# Designing a minibinder against UPF0250 protein Sde_3336

The target is UPF0250 protein Sde_3336 from Gammaproteobacteria.

Target sequence: MSNQEPPKIEFPCPDYPIKTLGVASDEFLDVVLAVMDKHAPGFDRDKLEVRASSKGKFQSYTVYITATGIEQLQAIHEDLKKHPGTRMVM

Starting binder sequence: QKLSKKERAFKYNYKFYKKAAKEFVDYLIKNNKKDEIEIFDSLNKKEYSKEFSKYLKELEEKAKKQ

Every structure and effect reported here is computed rather than measured.

## Trial 1

What is the net effect on binding when the starting binder receives K46→D?

Result: A large net loss in predicted binding, so the starting sequence remains the working design. K46, in the binder's second helix, has no steady contact with the target, yet reversing its charge leaves no reliably modelled complex. The contacts do not explain this.

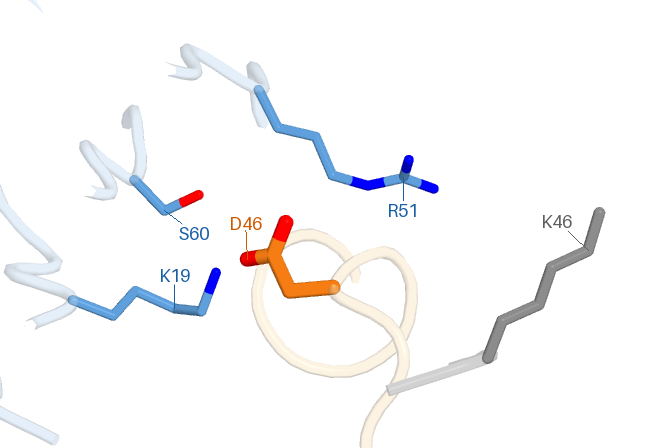
K46→D overlaid on the earlier pose, with the old side chain in gray, the new one in orange, and target K19, R51 and S60 in blue. The close-ups each come from a single predicted structure, whose polar contacts are dashed; the discussion ignores those that don't recur across predictions.

## Trial 2

K15→P + E38→P + I39→M: keep or toss, binding-wise?

Result: Toss; predicted binding worsens sharply, and the binder's placement becomes uncertain. Binder E38 normally hydrogen-bonds to target S53 and the backbone of K55 and K57, while binder I39 rests against target L21, F58 and R87. Binder K15 has no regular partner. Proline may distort both the first and second helices, though no change is tested separately here.

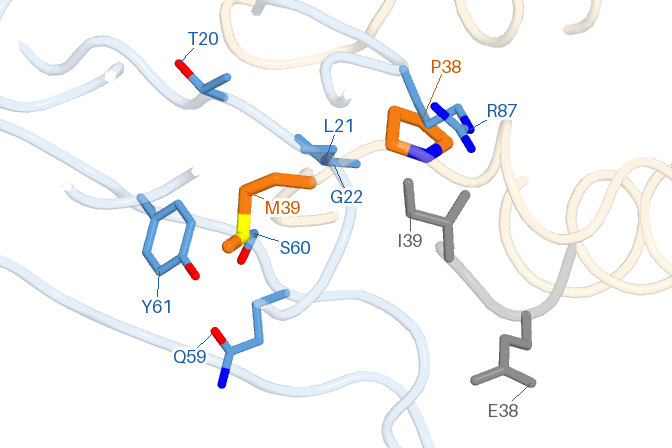
E38→P and I39→M overlaid on the earlier pose, near target L21, G22 and R87.

## Trial 3

Would you expect I39→V + S42→I + N44→L to destabilise the complex?

Result: No, the complex is predicted to be stabilised, and this becomes the working design. All three changes lie in the second helix. Binder S42 touches target S53 and Q59 and makes a backbone hydrogen bond to S60. Isoleucine loses that bond but still touches all three, and also reaches target L21, A52 and F58.

Binder V39 keeps the partners of I39, while L44 lets go of target R51. Broader nonpolar packing at position 42 is a plausible, though unisolated, source of the gain.

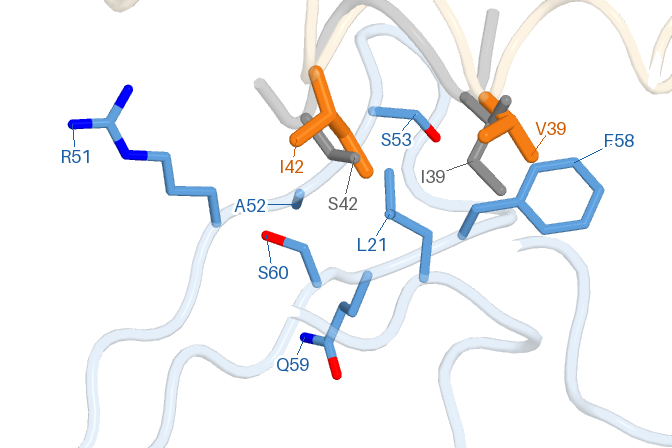
S42→I and I39→V with target L21, A52, S53, F58, Q59 and S60.

## Trial 4

With K6→I + N13→G + E38→R, would the binder hold the target more firmly?

Result: No, it is predicted to hold far less firmly, and the changes are dropped. No dependable pose emerges. The replaced side chains all make polar links: binder K6 a salt bridge to target E49, binder N13 a hydrogen bond to target Y16, and binder E38 hydrogen bonds to the target's S53–K57 loop. Any of these losses could matter, and that loop's lysines may also repel arginine.

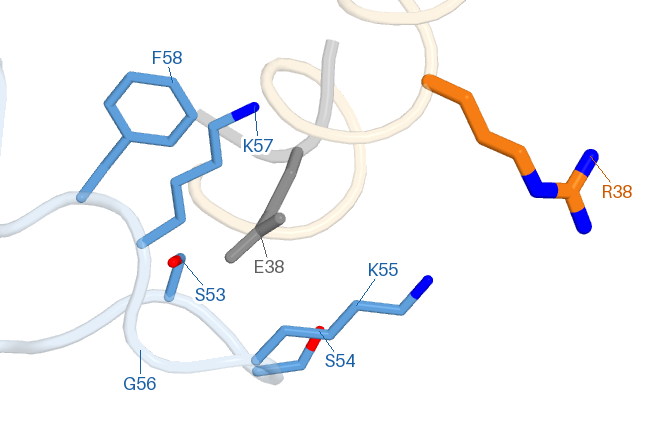
E38→R superimposed on the earlier pose, beside target S53 through F58.

## Trial 5

I need a binder at least as good as the working design. Does A20→T clear that bar?

Result: Yes, it surpasses it in predicted binding and is carried forward. Binder A20, in the first helix, only grazes target M88 and V89. The larger threonine settles against M88, probably filling space that alanine leaves open. Elsewhere, binder A9 gains contact with target Y16, while binder V39 loses target R87.

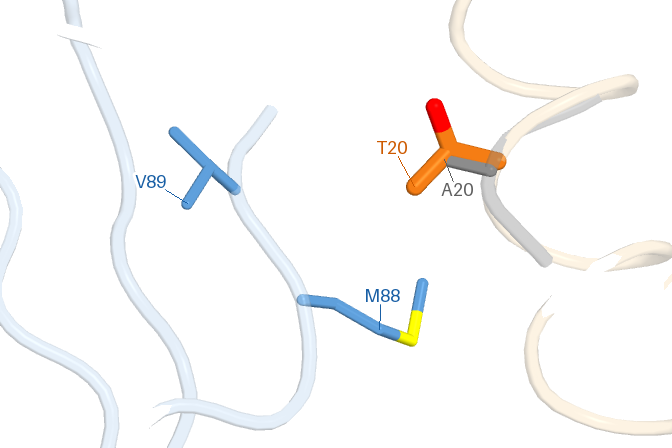
A20→T beside target M88 and V89.

## Trial 6

Does the E38→P variant lose affinity for the target?

Result: Yes, much predicted affinity is lost, so E38 stays. This binder glutamate hydrogen-bonds to target S53 and the backbone of K55, G56 and K57, a good setting for a carboxylate. Proline cannot make those bonds and may bend the second helix. Either effect could explain why the variant finds no convincing position on the target.

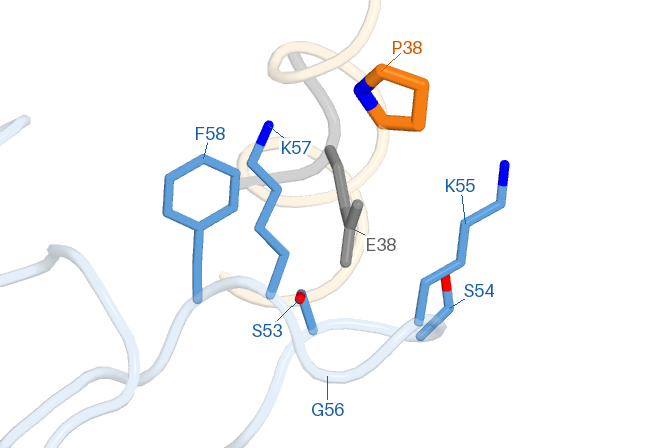
E38→P overlaid on the earlier pose, with target S53 through F58.

## Trial 7

What is the net effect on binding of Y12→D + V39→H + D41→E?

Result: A large predicted loss, with no trustworthy pose, so the working design stands. Binder Y12 lies against target I9, and binder V39 against target L21 and F58. Aspartate and histidine probably suit these nonpolar surfaces less well. Lengthening binder D41 could also upset its hydrogen bonds to target S54.

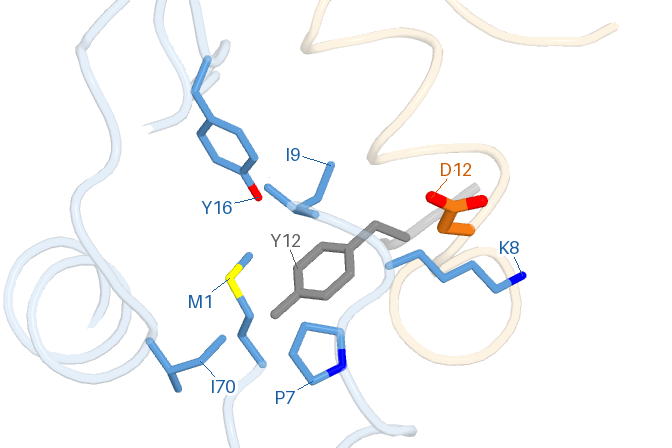
Y12→D placed on the earlier pose, near target P7, K8, I9, Y16 and I70.

## Trial 8

T20→M + F24→M + I42→L: keep or toss?

Result: Toss; computed binding is far worse. Binder M20 reaches target V89 as well as M88, but binder M24 loses the M88 contact that phenylalanine makes, and binder F40 loses it too. Binder L42 keeps isoleucine's partners and adds target R51 and a backbone hydrogen bond to K19. Side-chain shape may matter here, but these mixed shifts do not readily explain so large a drop.

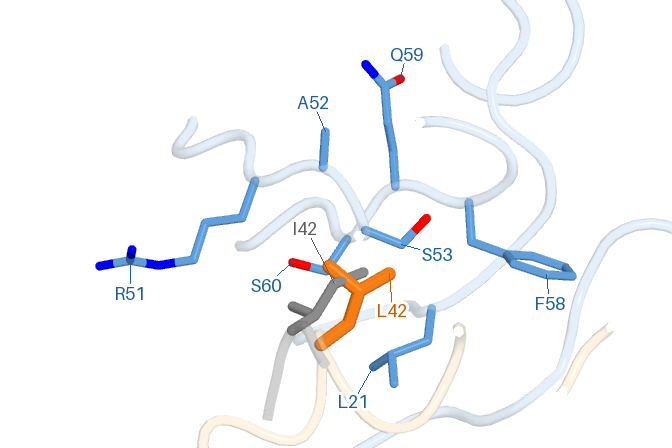
I42→L among target L21, R51, A52, F58 and S60.

## Trial 9

Would you expect A9→I + V39→M + K46→D to destabilise the complex?

Result: No, the modelled complex is stabilised, and all three changes join the working design. Binder I9 puts more nonpolar bulk against target Y16 and P17. Binder M39 retains target L21 and F58 and extends to R87 and M88. Binder D46 forms a salt bridge with target K19, replacing the one from binder E47.

K46→D alone is very harmful in trial 1, so its effect appears to depend on the surrounding sequence. No single change can be credited.

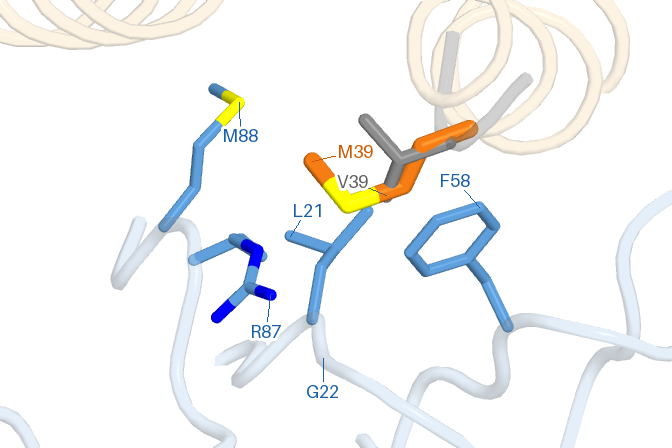
V39→M with target L21, G22, F58, R87 and M88.

## Trial 10

With Y48→F, would the binder grip the target more firmly?

Result: No, the predicted grip is about as firm as before, and Y48 is retained. This binder loop residue leans on target M90. Phenylalanine, which lacks the hydroxyl, makes no lasting contact, suggesting that this particular interaction contributes little.

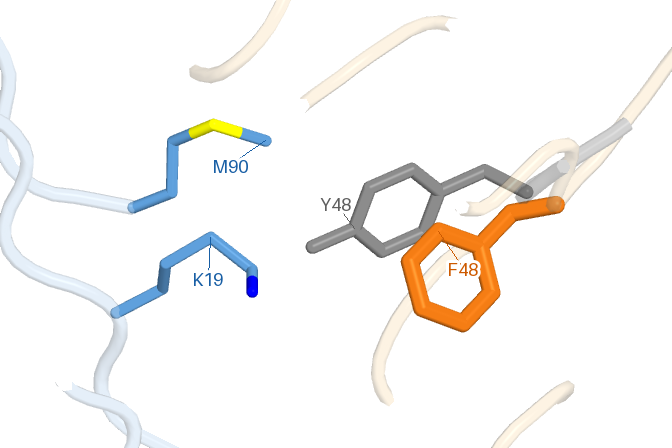
Y48→F near target K19 and M90.

## Trial 11

I need to at least match the working design. Does A21→V manage that?

Result: Yes, it roughly matches it in predicted binding, but is not adopted. In the binder's first helix, valine turns a glancing touch on target M88 into real packing, and binder F40 also regains M88. The extra contact around this methionine brings no evident benefit.

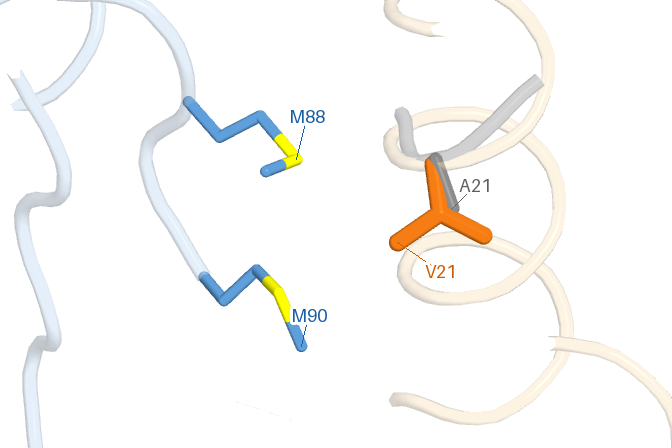
A21→V next to target M88 and M90.

## Trial 12

Does the K5→L variant lose affinity for the target?

Result: No, predicted affinity is preserved, and the working design stays as it is. Binder K5, early in the first helix, hydrogen-bonds to the backbone of target P14. Leucine instead touches target C13, as binder I9 now does too. The new packing may offset the lost bond, or neither may matter much.

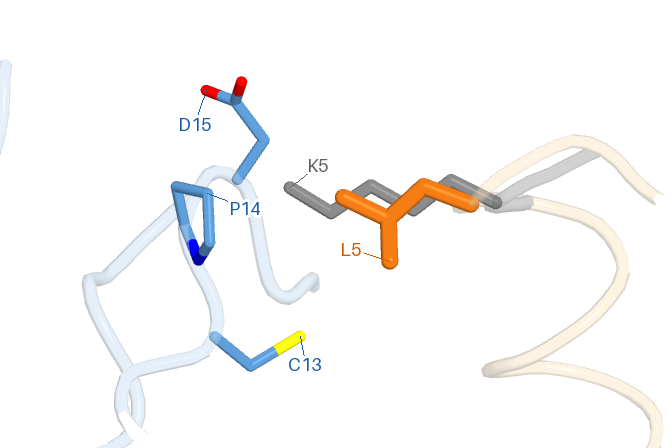
K5→L beside target C13, P14 and D15.

## Trial 13

What is the net effect on binding of K33→W + E38→T + Y48→F?

Result: A large net loss is predicted, and the variant, which cannot be placed reliably, is discarded. Binder K33 sits in a loop with no steady target partner, and Y48→F alone is neutral. Suspicion therefore falls on position 38, where short, uncharged threonine probably cannot engage target S53, K55 and K57 as glutamate does. An effect of the tryptophan remains possible.

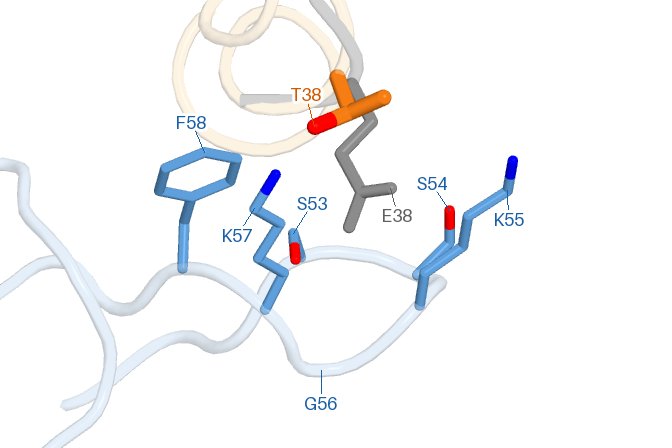
E38→T with target S53 through F58.

## Trial 14

K5→Y + F24→W + M39→A: keep or toss, binding-wise?

Result: Toss; predicted binding worsens. Binder Y5 preserves the hydrogen bond to target P14 and adds packing along C13–D15, while binder W24 still meets target R87 and M88. Binder A39 touches target L21 and F58 but no longer reaches R87 or M88. That shortened reach is the most visible explanation, although the bulkier rings could contribute.

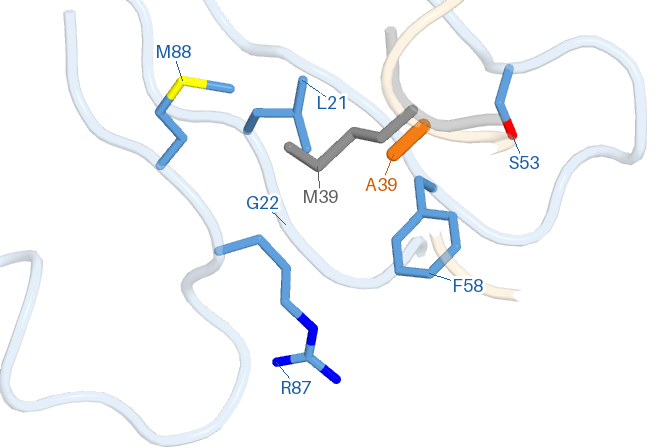
M39→A facing target L21, F58, R87 and M88.

## Trial 15

Would you expect T20→A + I42→T + D46→P to destabilise the complex?

Result: Yes, strong destabilisation is predicted, and none of the changes is kept. The smaller, more polar binder T42 loses target L21 and F58. Proline at binder position 46 removes the salt bridge to target K19. Binder A20 still touches target M88 but undoes the favorable change of trial 5. All three may share in the loss.

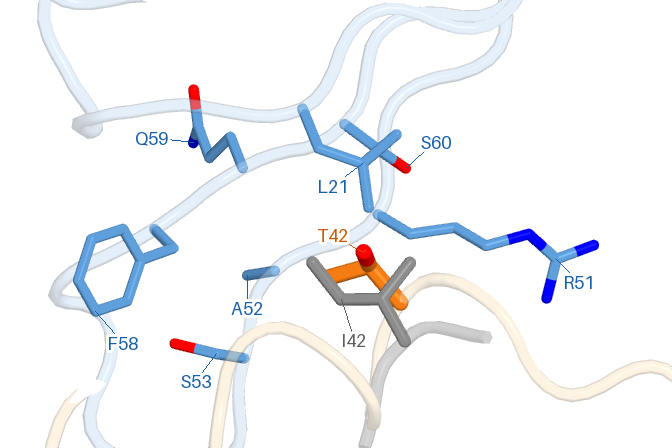
I42→T amid target L21, R51, S53, F58 and S60.

## Trial 16

Given F16→L, would the binder hold on more firmly?

Result: No, it is expected to hold about as firmly, and F16 remains. The ring, in the binder's first helix, rests on target H77, which the smaller leucine hardly reaches. Binder M39 also slips off target M88. Neither contact seems essential in this setting.

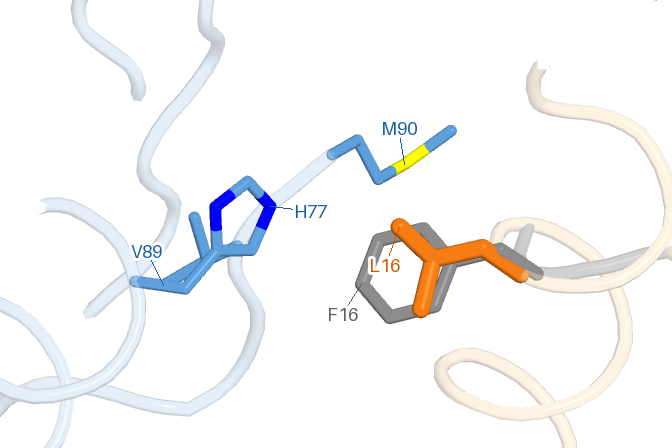
F16→L near target H77, V89 and M90.

## Trial 17

I need a binder no weaker than the working design. Does Y27→N + D41→Y + Y48→M qualify?

Result: No, its predicted binding falls far short, so it is set aside. Binder N27 loses tyrosine's contact with target R87, and binder Y41 loses aspartate's hydrogen bond to target S54. Binder M48 still touches target M90.

The binder also shifts, separating its D35 from target K57 and its E38 from target S53. A loosened hold on that target loop may account for much of the decline.

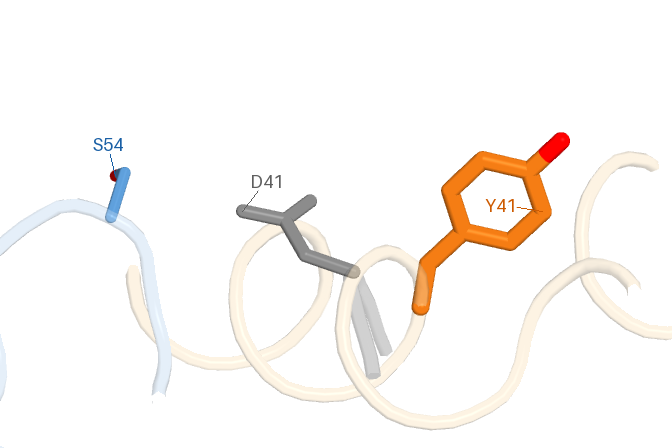
D41→Y beside target S54.

## Trial 18

Does the N13→W + E36→W + M39→I variant lose affinity?

Result: Yes, predicted affinity drops steeply, no clear binding position emerges, and the changes are rejected. The bulky tryptophans replace binder N13, which hydrogen-bonds to target Y16, and binder E36, which forms a salt bridge with target R87. Binder M39 spans target L21, F58, R87 and M88, but the starting design accommodates isoleucine there, making the tryptophans the likelier cause.

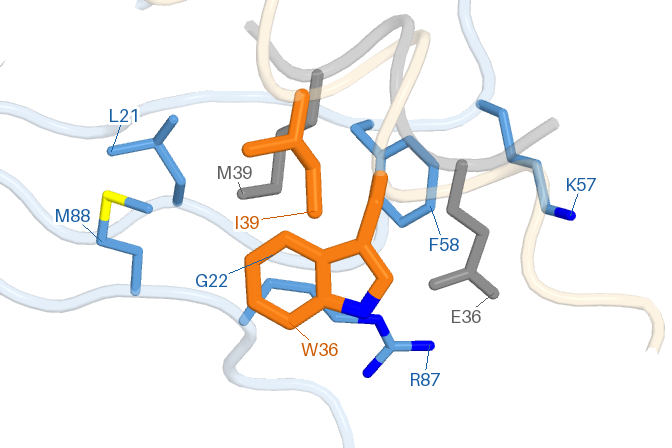
M39→I and E36→W with target L21, K57, F58, R87 and M88.

## Trial 19

What is the net effect on binding of R8→Y + K11→M + E38→Q?

Result: A large net loss in modelled binding, leaving the working design unchanged. In the binder's first helix, position 8 loses its hydrogen bond to the backbone of target K8, and position 11 loses target P7. Binder Q38 keeps target K55 and F58 but gives up S53 and K57, and the binder moves. Glutamine is close to glutamate in size, hinting that charge matters, though the first-helix losses could also be responsible.

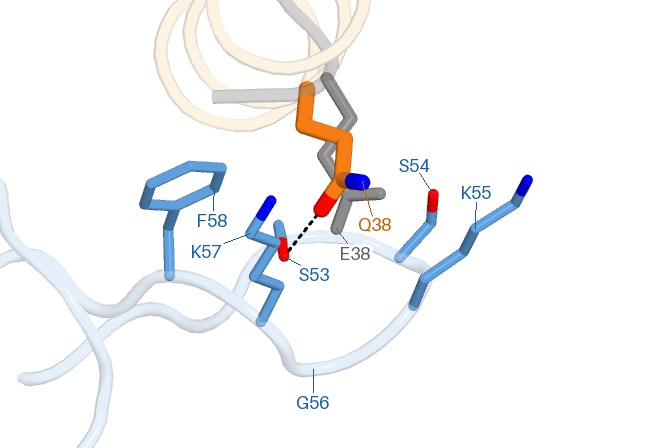
E38→Q alongside target S53 through F58.

## Which design is best overall?

The design from trial 9 is best, with far better predicted binding than the start. It carries A9→I + A20→T + I39→M + S42→I + N44→L + K46→D.

Final binder sequence: QKLSKKERIFKYNYKFYKKTAKEFVDYLIKNNKKDEIEMFDILLKDEYSKEFSKYLKELEEKAKKQ

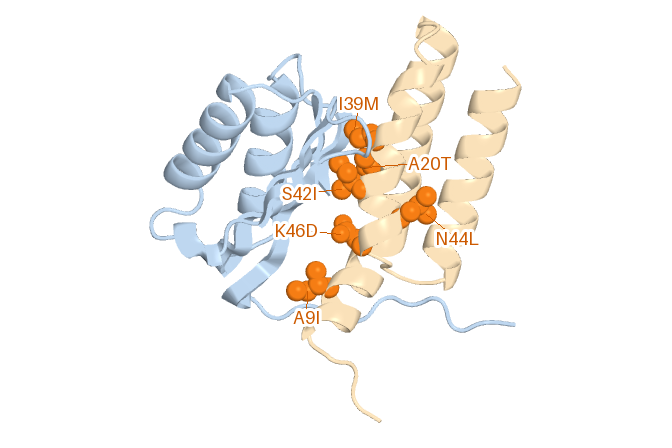
The whole final complex, with the target in pale blue, the binder in pale orange and side chains that differ from the start as orange spheres.

## What does this target want from a binder?

The predictions favor a nonpolar face on the binder's second helix, with M39, I42 and L43 covering the patch around target L21, F58 and M88. Valine and methionine at position 39 both appear in improved designs, as does isoleucine at 42, always alongside other changes. On the binder's first helix, threonine at 20, against target M88, is the only gain shown in isolation. Binder I9, Y12 and F24 supply further packing, and binder N13 a hydrogen bond.

Around that patch, the predictions favor acidic side chains. Binder E38 and D41 hydrogen-bond to target S53 and S54, while binder D35, E36 and D46 pair with target K57, R87 and K19, respectively. D46 appears in an improved design only together with other changes.

Every variant lacking binder E38 fares far worse, though only proline is tested alone. The predictions also disfavor combinations that put proline in helices, make positions 12, 39 or 42 more polar, or replace the polar links at 13, 36 and 41 with bulky rings. Binder positions 5, 16, 21 and 48 tolerate the single nonpolar changes tried, but extra contact does not by itself improve predicted binding.